Mutating a nanobody against an anti-sigma factor antagonist

The target was an anti-sigma factor antagonist from Planctomycetota: MTIATAHCFYVERVRDVTVVCFTVNGLDEDNYEAVSEELLEFVTLVTANGPAQVVVELSPIRRIDELGVAMLHALHDSIAEAGGTTIFCRLSPVVSSAIREAGLLSTFDIRNTRGDAMWSF

The starting nanobody, numbered sequentially like the target, was: EVQLLESGGGLVQPGGSLRLSCAASGRDFSTYKIGWFRQAPGKGREFVATINGGDGYTYYGDSVKGRFTISRDNSKNTAYLQMNSLRAEDTAVYYCAARDTDRTPGRIGRGKDYWGQGTQVTVSS

In silico complex, binder last:
């Protein structure tokens, strides 16, 4: 059973791909501590048996600050360090702009929809 | 490498059905993931559906789930898209695509895509 009824996101398994679906509308200093803790637990679990294939849906996220971008960056890097791949999808213009301002557009693999992301896996 | 040729497009009334075909030539079709994408005027290309090589697992875009069915016949090197309950919003050029799915580790997300020329589907009110 997941205690991760923790309320920041839920996880779907689609064959060998894990999809992270946020339930909050922002990633910022207001929820940084809770989201980071849950993402750390997620990374530990999903990489336990080797490289992970992860899709992160960002459609609920309507606001984000530099801490929020840092959380996504840390998630991406942690998955990559374990040999996995992360694809982000369904970004709002606000999230896209924040990622651009952080210089991460060339680092993140960004797609329009979950289906576009799943096509790559 | 593989070459793809779509067929079966045309004009249909709302609520109608069409079946698209994607004939593949070249390499062993059975190992390729096959996908359908579409592009309406003034829009970017949209994912429609995909079917894996090997196990035949299917995945659908939200806008077509429940109405469209992707399938494949490896003995004929052909994939199909059965489109039911068609709506005006389904009007688009439909493209078949292929990607080699047996190489997911190590370069996940880095396959080469092969594309067909597209076939027009028009749902007129």
């Amino acid at each position: 059973m997941t205690i991760a009824t923790a309320h920041c996101f839920y996880v779907e398994r689609v064959r060998d791909v894990t999809v992270v679906c946020f339930t909050v509308n922002g990633l910022d200093e207001d929820n940084y501590e809770a989201v980071s803790e849950e993402l750390l637990e997620f990374v530990t679990l999903v990489t336990a048996n080797g490289p992970a294939q992860v899709v992160v849906e960002l459609s609920p996220i309507r606001r984000i600050d530099e801490l929020g971008v840092a959380m996504l960056h840390a998630l991406h890097d942690s998955i990559a360090e374990a040999g996995g791949t992360t694809i982000f999808c369904r970004l709002s213009p606000v999230v896209s702009s924040a990622i651009r301002e952080a210089g991460l557009l060339s680092t993140f693999d960004i797609r329009n929809t979950r289906g576009d992301a799943m096509w790559s896996f | 490498e593989v070459q793809l040729l779509e067929s079966g497009g045309g004009l249909v009334q709302p609520g109608g059905s069409l079946r698209l075909s994607c004939a593949a030539s070249g390499r062993d079709f059975s190992t390729y993931k096959i996908g359908w994408f579409r592009q309406a005027p003034g829009k970017g290309r949209e994912f429609v559906a995909t079917i894996n090589g090997g196990d035949g697992y299917t995945y659908y875009g939200d806008s077509v789930k429940g109405r469209f069915t992707i399938s494949r016949d490896n003995s004929k090197n052909t994939a199909y898209l059965q489109m039911n309950s068609l709506r005006a919003e389904d009007t688009a050029v439909y493209y078949c695509a292929a990607r080699d799915t047996d190489r997911t580790p190590g370069r996940i997300g880095r396959g080469k895509d092969y594309w067909g020329q597209g076939t027009q589907v028009t749902v007129s009110s």

All structures and binding effects here were computed, and none is an experimental finding.

With T31S+R107Q+G109R in place, the target was predicted to be engaged better than by the starting design. In the binder's CDR3, G109 had only brushed the target, whereas R109 lay against target F121 and hydrogen-bonded to the backbone there and at S120. Binder G106 also gained backbone hydrogen bonds with target T85, although binder D113 lost its hold on target W119. Q107 made light contacts and S31 no steady ones. No mutation could be credited alone, and all three entered the running best.

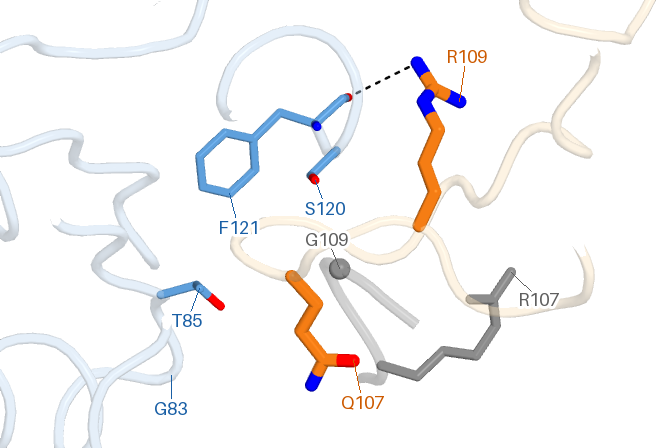
G109R and R107Q by target G83, T85, S120 and F121, with old side chains gray, new ones orange and target residues blue. Each close-up shows one of several predicted models, with close polar atoms joined by dashes; the discussion ignores those that don't recur across predictions.

For N52G+Q107R+R109G, the predicted outcome was a loss of affinity. This mutant undid both CDR3 changes and removed a slight CDR2 contact with target R15. Position 109 lost its hydrogen bonds, and the backbone pairing of binder G106 with target T85 went too, suggesting that these contacts had contributed to the earlier gain.

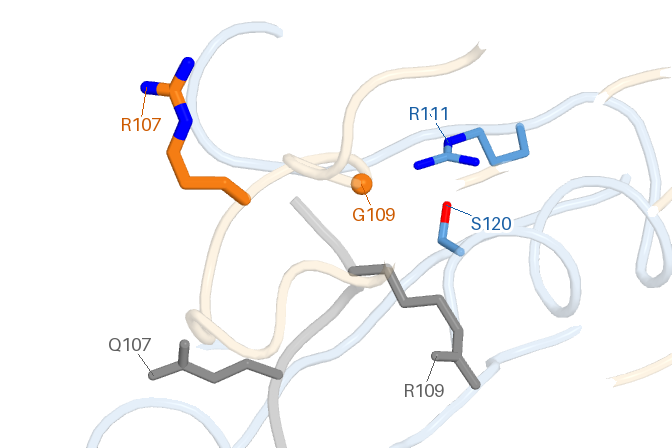
R109G and Q107R near target R111 and S120.

Introducing G35K+P105L+G106T sharply decreased predicted affinity, and no reliable binding pose emerged. Binder G35, in CDR1, had sat beside target W119, P105 near target P51 and G83, and G106 against target T85. Larger side chains may have crowded any of these sites.

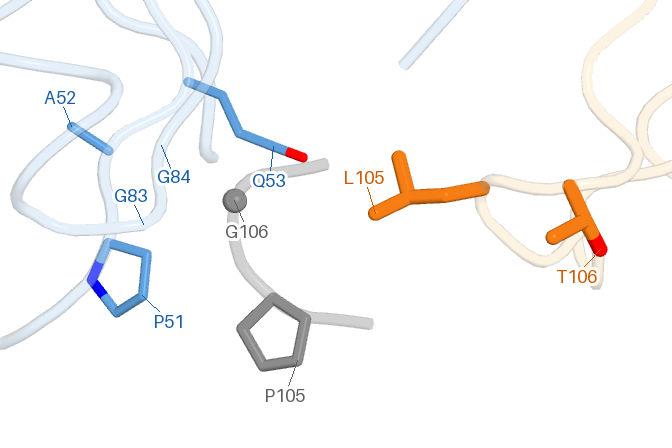
P105L and G106T overlaid on the running best's pose, by target P51, Q53 and G83.

G35K+G106N left the nanobody a much weaker predicted binder, again without a dependable pose. Keeping P105 was therefore no rescue, but either glycine replacement could have been responsible.

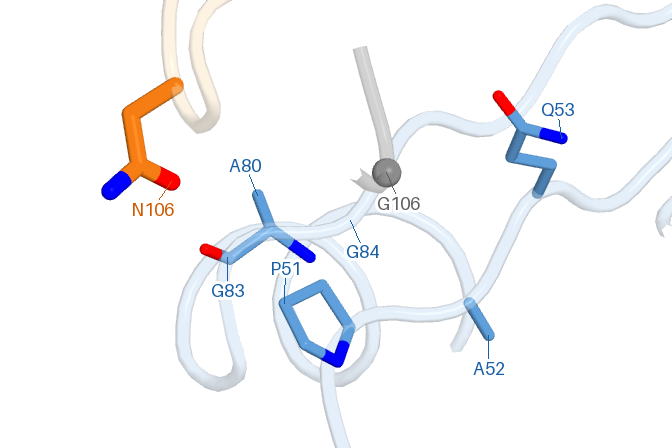
G106N overlaid on the running best's pose, by target P51, Q53, G83 and G84.

In summary, Y57H was a predicted setback. The CDR2 tyrosine had rested on target V14 and R15, while histidine kept only R15. Its smaller, more polar ring was probably a poorer cover for the hydrophobic valine.

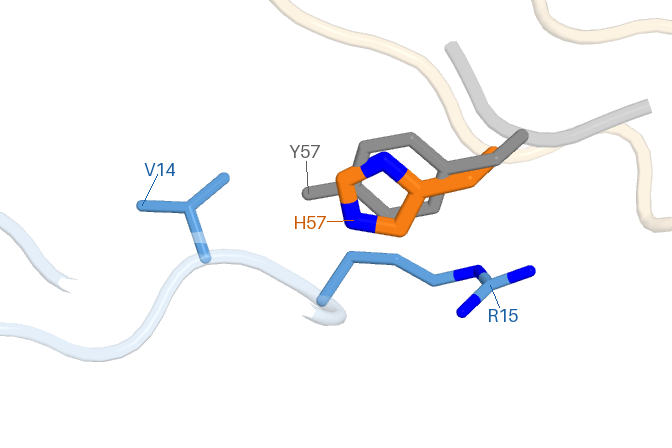
Y57H beside target V14 and R15.

The sequence containing R103K was predicted to bind more tightly and became the running best. The CDR3 arginine had made no lasting contact, but lysine hydrogen-bonded to target Q53 and the backbone of target F121. Both residues are positive, so the gain probably came from how lysine's compact amino group fitted between these partners.

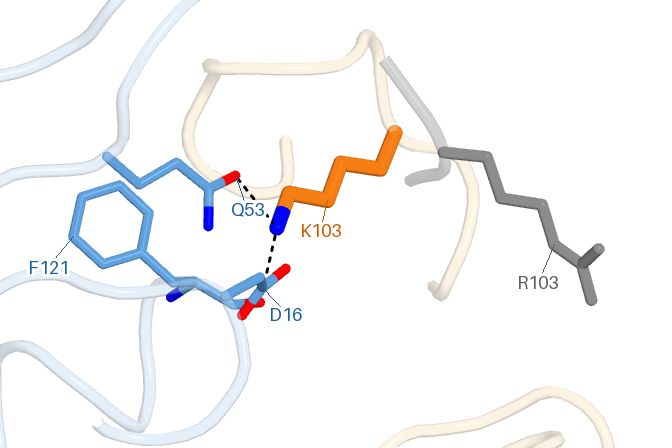
R103K near target D16, Q53 and F121.

With K103N in place, modelled engagement was worse than for the running best. Asparagine lost the lysine's hydrogen bonds, and binder R99 lost its bond to target S120. Being polar was apparently not enough, since this short, neutral side chain lacked lysine's reach and charge.

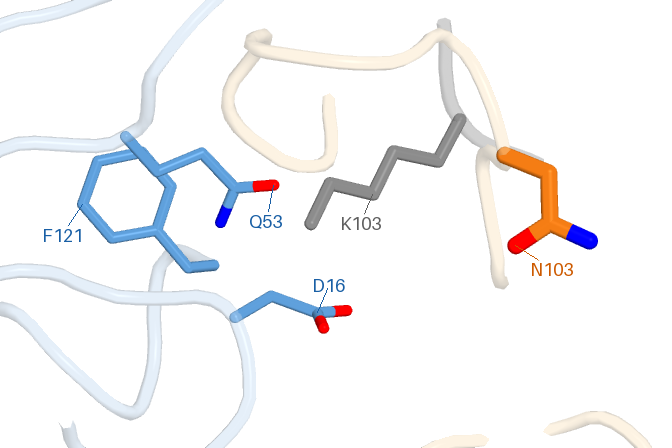
K103N near target D16, Q53 and F121.

For G106Y, the prediction was a large loss of affinity. Tyrosine found a contact with target P51 but gave up the backbone hydrogen bonds with target T85, and neighbouring binder Q107 lost its bond to the backbone of target G83. This single mutation suggested that glycine, which has no side chain and adopts unusual backbone angles, let the loop lie against the target's strand.

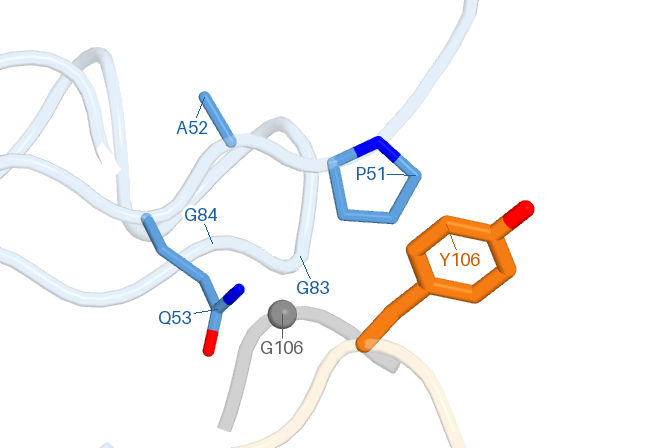
G106Y by target P51, Q53, G83 and G84.

Introducing Y57Q+K103Y+G106L greatly lowered predicted affinity and yielded no trustworthy pose. It removed the ring over target V14, the lysine bonded to target Q53 and the glycine beside target T85. Each position had already proved sensitive, so their shares of the loss could not be separated.

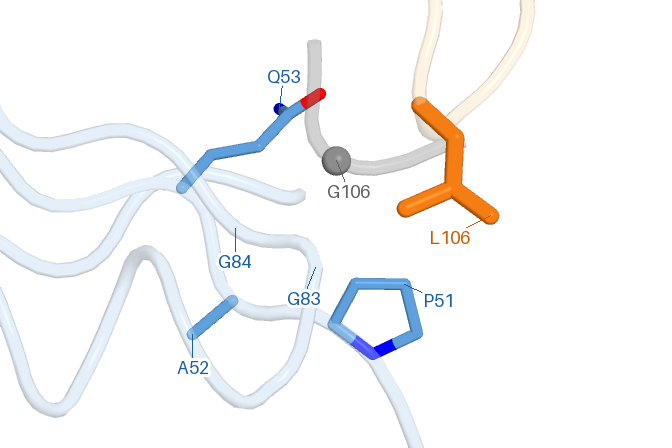
G106L overlaid on the running best's pose, by target P51, Q53 and G83.

Y59F+A98P made for a far weaker predicted binder, with a shifted pose. In CDR2, F59 kept the tyrosine's contacts with target R114, G115 and M118 but lost V14. P98, like alanine, only grazed target W119. Binder K103 lost its bond to target Q53, and binder G106 its backbone pairing with target T85. Proline may have redirected CDR3 from its base, though the missing hydroxyl could also have mattered.

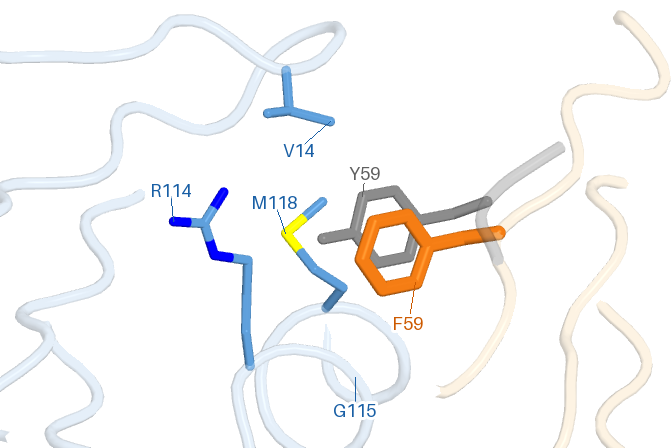
Y59F among target V14, R114, G115 and M118.

The verdict on A97H+P105G+I108P was a major predicted setback, with no credible pose. Binder A97 had sat against target W119, P105 near target P51, and I108 on target S120 and F121. Histidine may have crowded the tryptophan, or removing one proline and adding another may have reshaped CDR3.

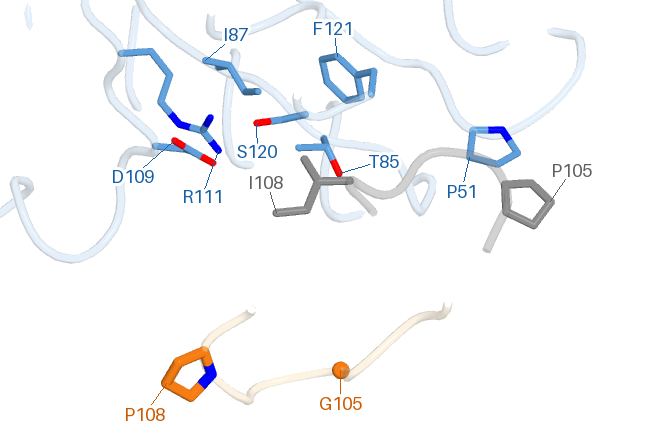
I108P and P105G overlaid on the running best's pose, by target P51, T85, S120 and F121.

The sequence containing Y57L+Y59T was predicted to bind far more loosely, and its placement was uncertain. Together the two CDR2 tyrosines had covered target V14, R15, R114, G115 and M118. Leucine and threonine probably could not replace such broad, flat surfaces.

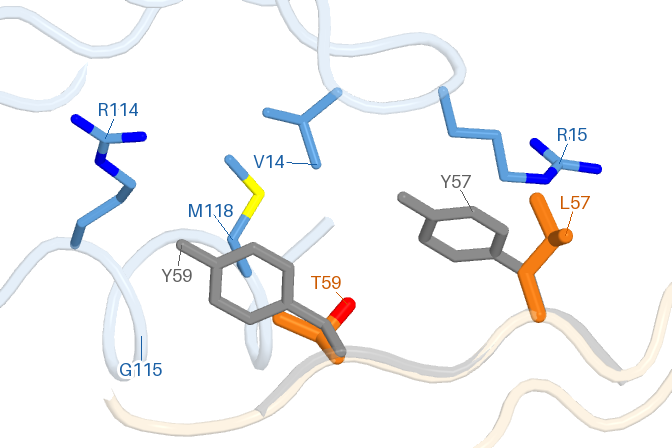
Y59T and Y57L overlaid on the running best's pose, by target V14, R15, R114 and M118.

With D113M in place, the target was engaged about as well as by the running best, according to the prediction. Methionine, near the end of CDR3, leaned on target W119, which aspartate had only skimmed, while binder R99 lost its bond to target S120. These effects may have cancelled, and the mutation was not kept.

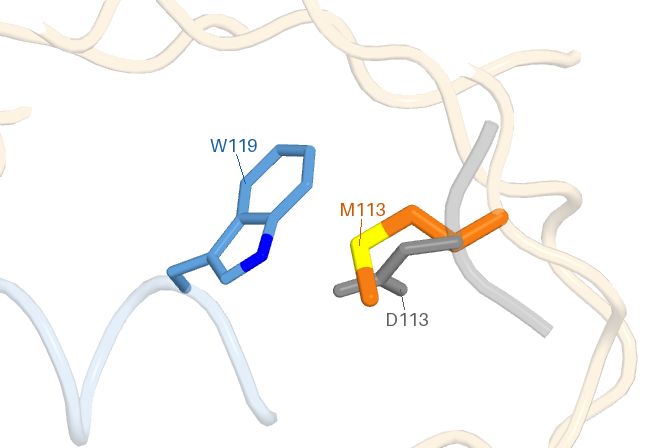
D113M beside target W119.

For Y57F+D113P, the computed outcome was a gain of affinity, and both joined the running best. F57 retained target V14 and R15, so the hydroxyl seemed dispensable. P113 settled against target W119, although binder T50 lost contact with that residue and binder R99 lost hydrogen bonds to target W119 and S120. Since methionine had also reached the tryptophan without benefit, contacts alone did not explain the gain. Proline's rigidity or phenylalanine's greater hydrophobicity may have helped.

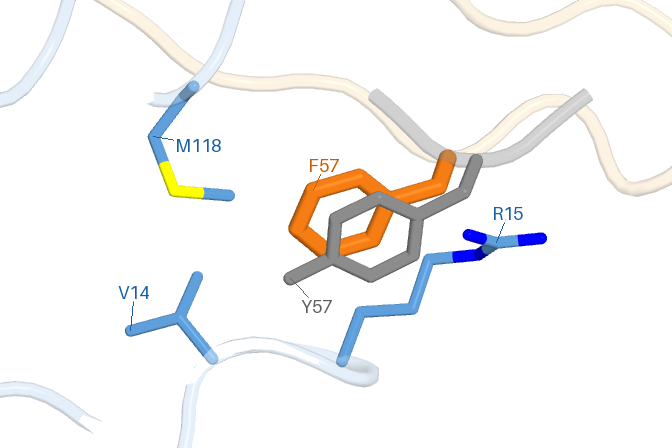
Y57F by target V14, R15 and M118.

Introducing R109N left predicted affinity about unchanged, and arginine stayed. Asparagine lost the contacts with target F121 but preserved the backbone pairing with target S120, while binder R99 regained a bond to the backbone of target W119. The main chain at 109 thus seemed to matter more than the charge.

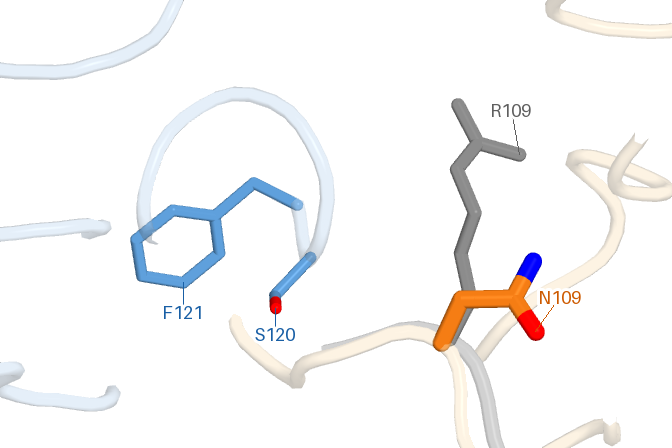
R109N beside target S120 and F121.

R99M+G106H+I108Y left a much weaker binder in the prediction. M99 still lay on target W119, but H106, like the earlier tyrosine, traded the bonds with target T85 for contact with P51. Y108 left target S120 and F121 and scarcely reached Q53, and binder K103 and Q107 lost hydrogen bonds. Replacing the glycine was a plausible cause, though not an isolated one.

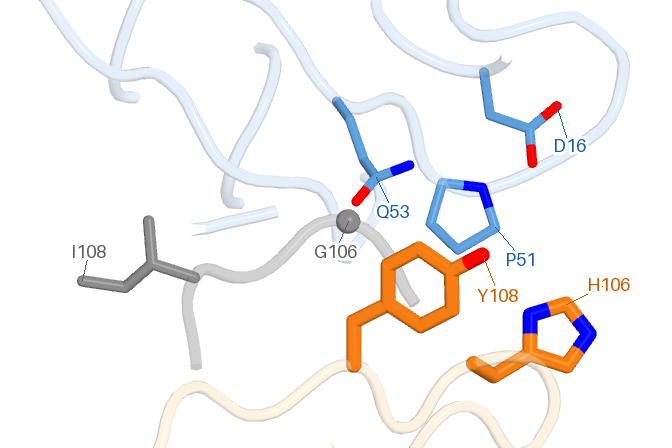
I108Y and G106H near target D16, P51 and Q53, with the old binder overlaid on the new pose.

In sum, F57W+I108P was predicted to be neutral and was not kept. Both retained the old contacts, with W57 adding target M118 and P108 adding target T85, to which binder Q107 also hydrogen-bonded. Extra contacts did not guarantee a gain. The result also suggested that I108P alone had not caused the earlier loss with A97H+P105G+I108P.

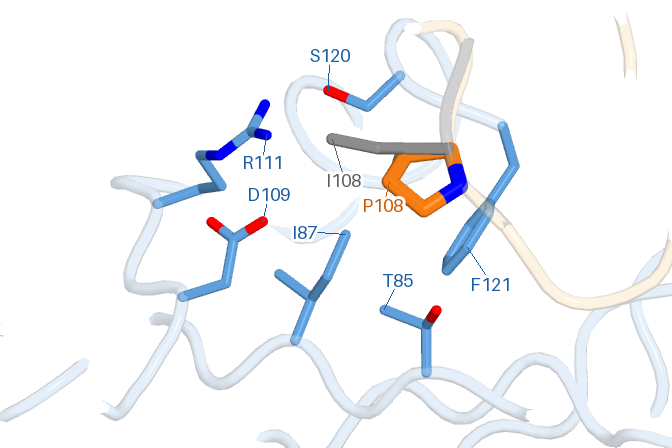
I108P by target T85, I87, S120 and F121.

The best design overall carried T31S+Y57F+R103K+R107Q+G109R+D113P. It had a confidently modelled interface and was predicted to bind far better than the start: EVQLLESGGGLVQPGGSLRLSCAASGRDFSSYKIGWFRQAPGKGREFVATINGGDGFTYYGDSVKGRFTISRDNSKNTAYLQMNSLRAEDTAVYYCAARDTDKTPGQIRRGKPYWGQGTQVTVSS

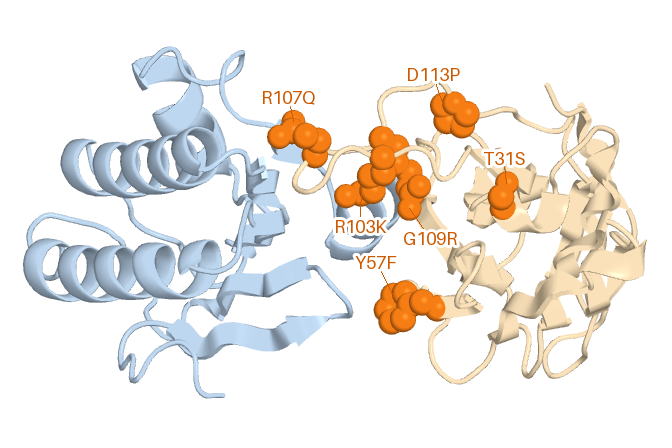
The final complex, with the target pale blue, the binder pale orange and side chains that differ from the start as orange spheres.

The predictions favored a binder that surrounded target W119, here with K33, F37, F47, A97, R99 and P113, though several of these were never varied. Over target V14, R15 and the helix carrying M118, they favored a large aromatic ring at binder 57 and retention of Y59, with binder D55 forming a salt bridge to target R15. In CDR3, they favored lysine at 103 to reach target Q53, glycine at 106 to pair with target T85, isoleucine or proline at 108 against target F121, and a residue at 109, arginine or asparagine, whose backbone paired with target S120.

Above all, the predictions argued against replacing binder G106, as every mutant that did so fared far worse. They also disfavored histidine at 57, asparagine at 103 and losing both CDR2 rings. Larger residues at 35 or 97 and proline at 98 remained suspect, but had been tried only alongside other mutations.